Mutating a minibinder against a bacterial ferredoxin

A phenylalanine set among the cysteines of a surface loop marks this site on a bacterial ferredoxin, a small iron-sulfur electron carrier. Methionine and leucine share the loop, and both acidic and basic residues lie around it. The starting design is a helical minibinder of 78 residues.

Target sequence: MKTYEVKLITPEGEVRLEVGEDEYILDAAFEAGYNLPSMCLQGFCLTCASRLLNGEVDQSDAIRYYPEDKEAGFVLICSAKPRSNLCIKTHQKKEMQNQRDEYGLPYPRG

Starting binder sequence: GEEEEERKVLEFFRGIIIEILKNITEETFERFEYYFERVESPKMKKEIMKLMRKYRGPFREKVEEKEAEEEKKKKKNQ

A model of the two together, with the target as the first chain:
Amino acid sequence: MKTYEVKLITPEGEVRLEVGEDEYILDAAFEAGYNLPSMCLQGFCLTCASRLLNGEVDQSDAIRYYPEDKEAGFVLICSAKPRSNLCIKTHQKKEMQNQRDEYGLPYPRG
Amino acid sequence: GEEEEERKVLEFFRGIIIEILKNITEETFERFEYYFERVESPKMKKEIMKLMRKYRGPFREKVEEKEAEEEKKKKKNQ
């Protein structure tokens, strides 16, 4: 199985992981002992929202991921699989919610 | 024993997931997160994550139903 290097830029520092091509980024972080934001694990609630700074991901498992999200550089790491080496800035929930509001796109509000 | 306790924990979380499916909101997801954060065993957390992901199909169906209903309401109100 092919693996990729994934660099996470978190508020607590930089983290480097090896993530398999069929493995979710969040799950690899958890296995390495890193606790990142998540709730639904389905690519819906935006809690795991991050910014893809470099590389490519497969988001097809996300329940709700719009072209506008991709164009703005957002990634939902709970349902994203790597397709290249990646650089990702984590903890972007508020930023992605603001983007969804700007484009009138839905997300769970309560 | 330990195996029975693990099964009881998984049954508890299955119930929470079913409640989320009945009413998909940020509040019902926050209930899952509240108890998940308090699970001390990493092994148990892994099993709970697996359990949640098994419901991806039902989650997708419920989200699609909710959005279709909301879209119908918007068109009628326009």

All structures and outcomes here are computed predictions; none comes from an experiment. Each design is made from, and compared with, the best one so far, called the reference.

1. Q: Can I order Phe29Leu without worrying about losing binding? A: Yes, predicted binding improves. On the binder's second helix, leucine keeps phenylalanine's contacts with target Met39, Cys40 and Phe44 and adds Pro108. Binder Ile24 also reaches that proline, and new hydrogen bonds form elsewhere, suggesting that the smaller side chain lets the binder settle closer. This design becomes the reference.

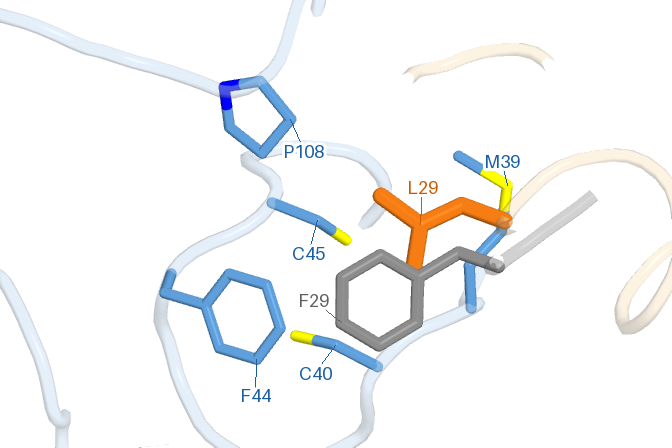
Phe29Leu near target Met39, Cys40, Phe44 and Pro108, with the old side chain gray, the new one orange and target residues blue. These views use one predicted model apiece and draw its polar contacts as dashes; some don't hold up in repeat predictions, and the text doesn't count them.

2. Q: Could Glu26Asp weaken the interaction with the target? A: Yes, it is predicted to. The second-helix glutamate forms a salt bridge with target Lys93 and a hydrogen bond with Gln97. Aspartate loses these, touching only target Arg109 and Gly110. The charge is unchanged, so shorter reach is the likely cause. The reference stands.

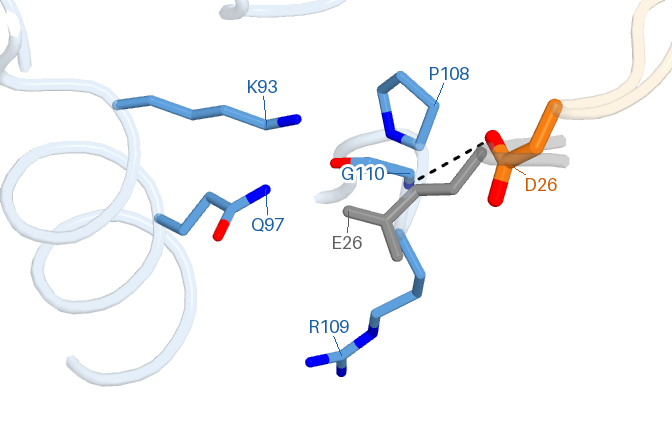
Glu26Asp near target Lys93, Gln97, Arg109 and Gly110.

3. Q: Is Val63Ala likely to strengthen binding? A: No, it is expected to weaken it. Valine, on the third helix, lies against target Phe44, Ile63 and Arg64, whereas alanine reaches only Phe44. A lone methyl group probably leaves this patch underfilled. Valine stays.

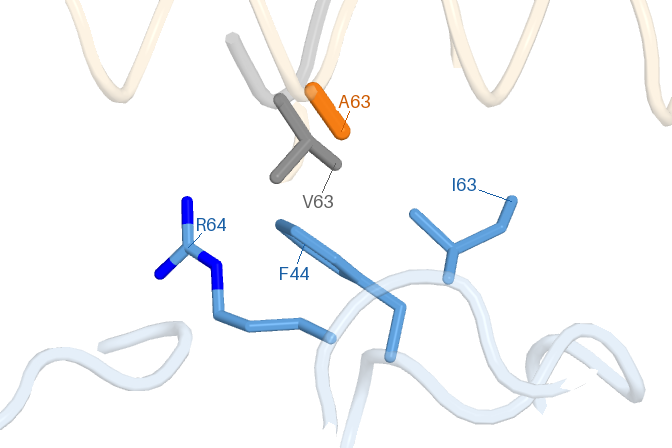
Val63Ala beside target Phe44, Ile63 and Arg64.

4. Q: Does Glu33Lys hurt binding? A: No, it is predicted to help. Either side chain rests on target Met39 from the second helix, so the contacts do not explain the gain. A positive charge may better suit a target that is acidic overall. Lys33 joins the reference.

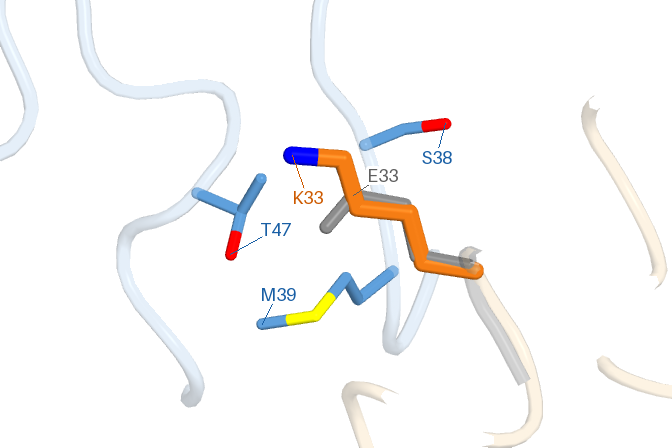
Glu33Lys near target Ser38, Met39 and Thr47.

5. Q: Does the binder bind the target better with Thr25Trp? A: No, modelled binding is worse. This loop threonine grazes target Pro108, Arg109 and Gly110, while tryptophan finds no lasting contact. Binder Glu26 and Glu27 also lose hydrogen bonds, so the bulky ring may unsettle its neighbours. Threonine stays.

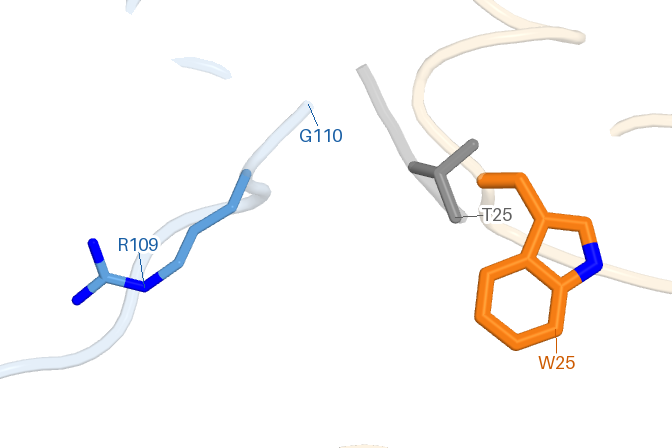
Thr25Trp with target Arg109 and Gly110.

6. Q: Can I order Arg53Phe without risking binding? A: No, predicted binding drops sharply. From the third helix, arginine contacts target Tyr24 and Leu41, pairs with Asp27, and hydrogen-bonds to the backbone of Leu41 and Cys78. Phenylalanine only brushes target Tyr24 and Gln42. Its ring offers neither charge nor hydrogen-bond donors, which probably explains the loss. The reference is unchanged.

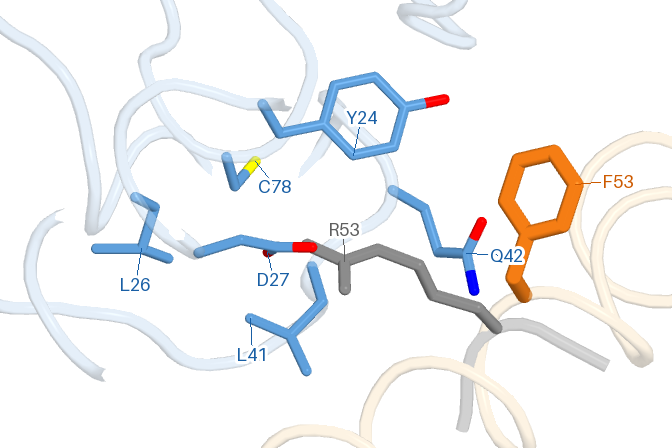
Arg53Phe among target Tyr24, Asp27, Leu41, Gln42 and Cys78.

7. Q: Could Leu29Met with Arg53Ile weaken the interaction? A: Yes, the pair is expected to weaken it. Methionine keeps target Met39 and Pro108, trading Cys40 for Phe44 and Cys45. Isoleucine retains only target Tyr24. Losing arginine's polar contacts is a plausible cause, although the mutations are not tested separately. Neither is kept.

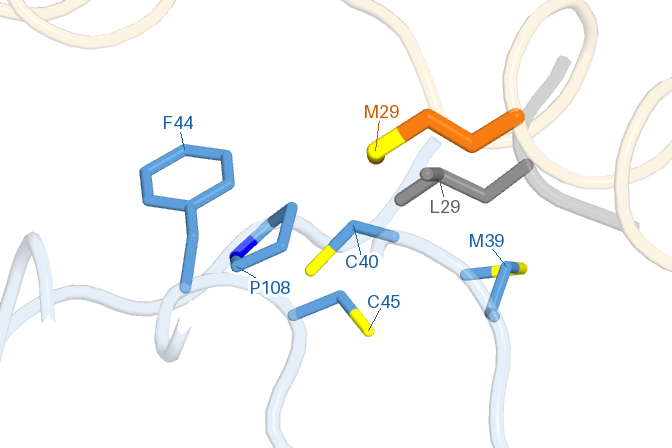
Leu29Met near target Met39, Cys40, Phe44, Cys45 and Pro108.

8. Q: Is Glu27Gln with Phe59Met likely to strengthen binding? A: Yes, that is the prediction. On the second helix, glutamine preserves the backbone hydrogen bond to target Gly110 while removing a negative charge. On the third, flexible methionine keeps target Gln42 and Phe44 and adds Ile63. Either mutation could be responsible, and both enter the reference.

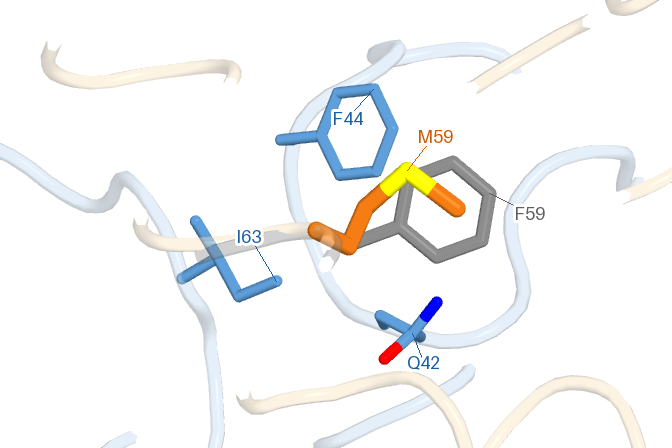
Phe59Met beside target Gln42, Phe44 and Ile63.

9. Q: Does Met59Ile hurt binding? A: Yes, predicted binding suffers badly. Isoleucine touches the same target residues, Gln42, Phe44 and Ile63, so its partners alone do not explain this. Its stiffer, branched shape may shift the binder, as lost contacts with target Pro108 and Gly110 suggest. Methionine stays.

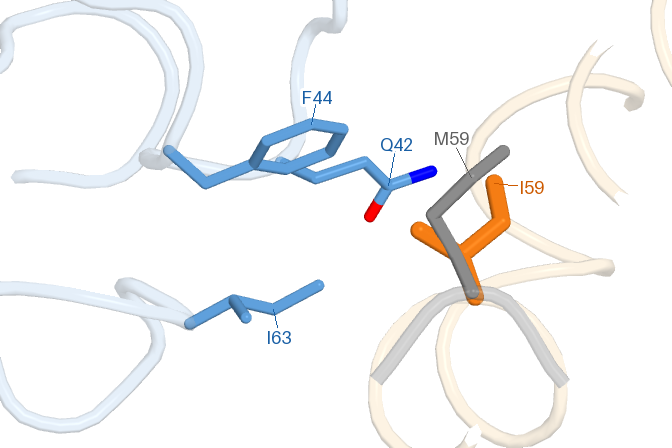
Met59Ile beside target Gln42, Phe44 and Ile63.

10. Q: Does the binder bind better with Lys33Leu and Met52Phe? A: No, computed binding is much worse. Leucine still meets target Met39, and phenylalanine, on the third helix, keeps methionine's contacts with target Cys40, Leu41 and Gln42. Binder Gln27 loses its bond to target Gly110. These contacts hardly explain so large a drop; a rigid ring or the lost charge may contribute. Neither mutation is kept.

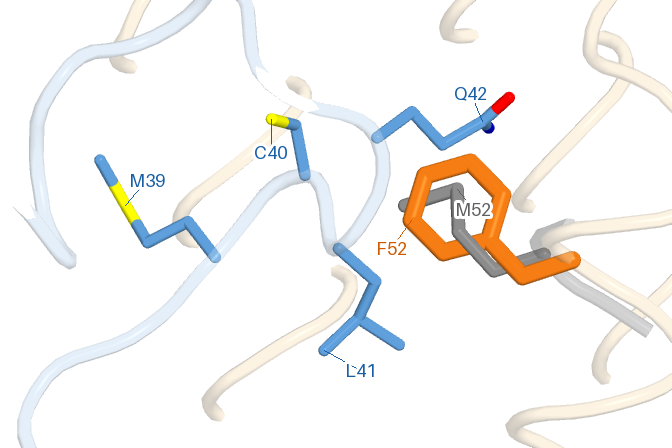
Met52Phe near target Met39, Cys40, Leu41 and Gln42.

11. Q: Can I order Pro42Lys without fear of losing binding? A: Yes, binding is expected to improve. Early in the third helix, proline scarcely reaches target Phe30. Lysine lies against target Phe30 and Glu31 and hydrogen-bonds to the latter's backbone. A long chain with a positive tip seems to suit this aromatic and acidic edge. Lys42 joins the reference.

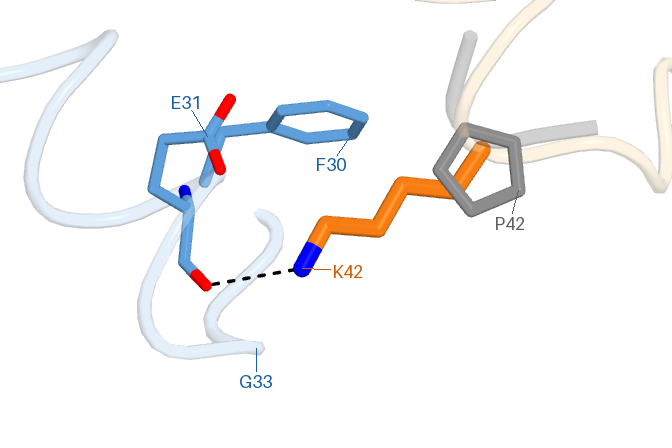
Pro42Lys near target Phe30, Glu31 and Gly33.

12. Q: Could Arg60Trp with Glu67Asp weaken the interaction? A: Yes, the modelled interaction weakens. Both sit on the third helix. Tryptophan touches target Ile63 as arginine does, while aspartate keeps the salt bridge to target Arg64 but no longer packs against it. Binder Arg56 also loses its hydrogen bond to target Gln42. Either mutation could be at fault, and the reference stands.

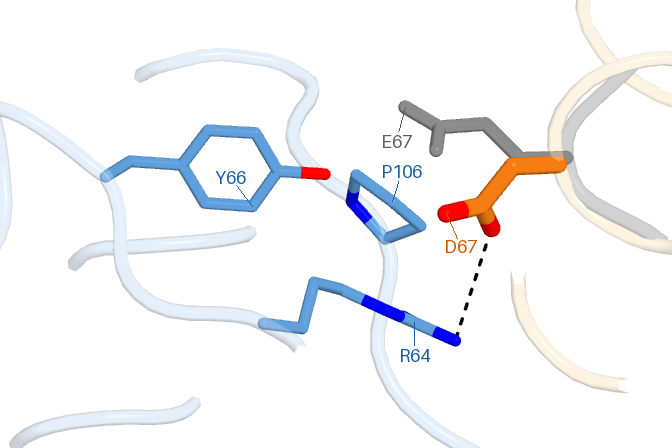
Glu67Asp near target Arg64, Tyr66 and Pro106.

13. Q: Is Glu26Asp with Lys33Leu likely to strengthen binding? A: No, the prediction is weaker binding. Aspartate again gives up the salt bridge to target Lys93, while leucine keeps the contact with target Met39. Glu26Asp is unfavourable alone in design 2, so it may suffice here, leaving leucine's effect uncertain. Neither is carried forward.

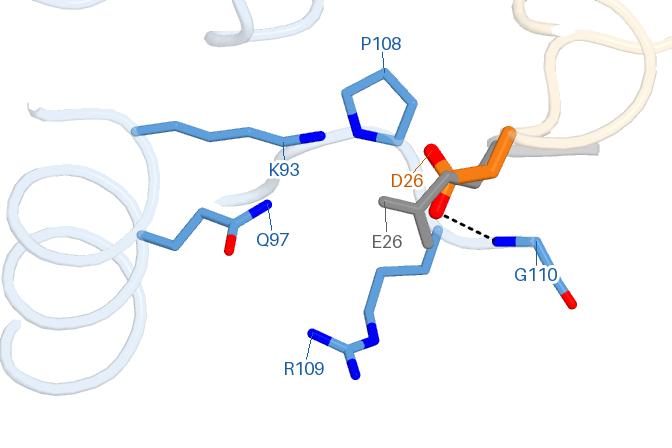
Glu26Asp with target Lys93, Gln97, Arg109 and Gly110.

14. Q: Does Arg56Lys hurt binding? A: No, predicted binding is essentially unchanged. At this third-helix position, lysine preserves the hydrogen bonds to target Gln42 and Asp61, while its packing moves from Asp61 to Ile63. Either long, basic side chain seems adequate. The reference keeps arginine.

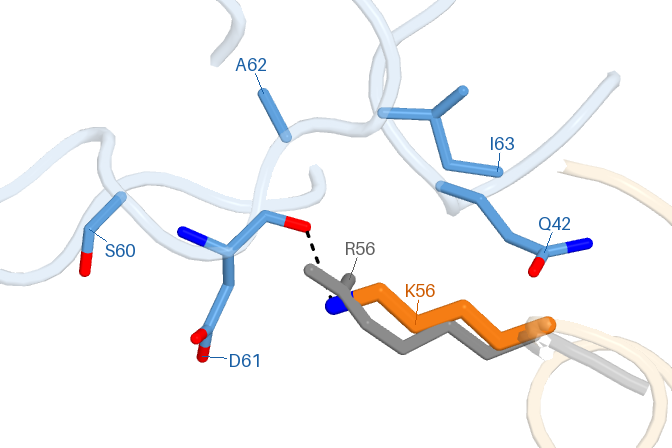
Arg56Lys near target Gln42, Asp61 and Ile63.

15. Q: Does the binder bind better with Arg53Asn and Glu70Trp? A: No, it is predicted to bind far worse. Late in the third helix, tryptophan rests on target Pro106, which glutamate only skims. Asparagine loses arginine's links to target Tyr24, Asp27 and Cys78 and its hydrogen bond to Leu41. As with the other replacements of binder Arg53, that loss probably dominates. Both mutations are dropped.

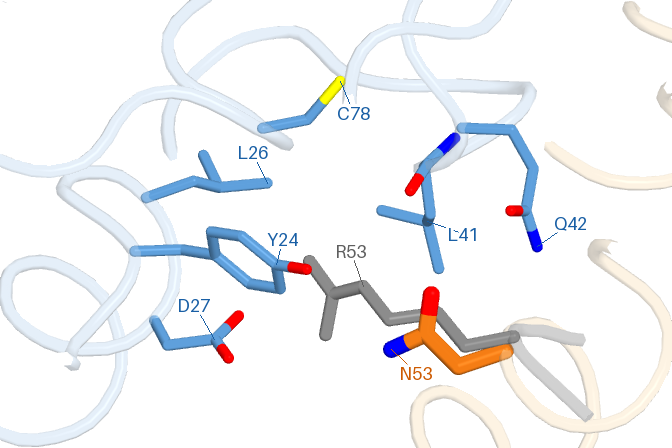
Arg53Asn among target Tyr24, Asp27, Leu41, Gln42 and Cys78.

16. Q: Can I order Glu30Lys with Glu64Asp without worrying about losing binding? A: Yes, computed binding improves. On the second helix, lysine keeps glutamate's contact with target Met39 but reverses the charge. On the third, aspartate forms a salt bridge with target Arg64, which glutamate hardly touches. Better charge matching is plausible, though neither mutation can be credited alone. Both enter the reference.

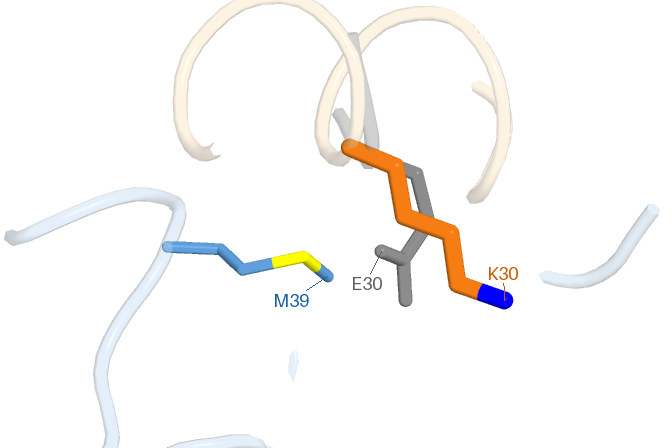
Glu30Lys beside target Met39.

Design 16 is the best overall, with a confidently modelled interface and far better predicted binding than the start. It carries Glu27Gln, Phe29Leu, Glu30Lys, Glu33Lys, Pro42Lys, Phe59Met and Glu64Asp.

Final binder sequence: GEEEEERKVLEFFRGIIIEILKNITEQTLKRFKYYFERVESKKMKKEIMKLMRKYRGPMREKVDEKEAEEEKKKKKNQ

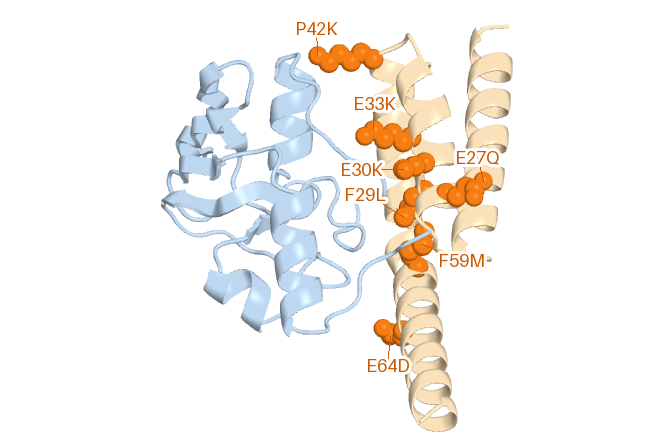
The final complex, with the target pale blue, the binder pale orange and side chains that differ from the start as orange spheres.

Against this target, the predictions favour well-fitted hydrophobic side chains over the loop from target Met39 to Phe44: binder Leu29, Met52, Met59 and Val63. Beside them they favour binder Arg53, whose long, charged side chain reaches target Asp27 and nearby backbone.

Around that core, they favour matched charges: binder Glu26 for target Lys93, binder Lys42 for target Glu31, and binder Asp64 and Glu67 for target Arg64. Lysine suits binder position 33, and perhaps 30, while position 56 accepts arginine or lysine. The changes to avoid in the binder are replacing Arg53, shortening Glu26 or Val63, and placing isoleucine at 59 or tryptophan at 25. Aromatic rings at 52 and 60 are also suspect, though each appears only alongside another mutation.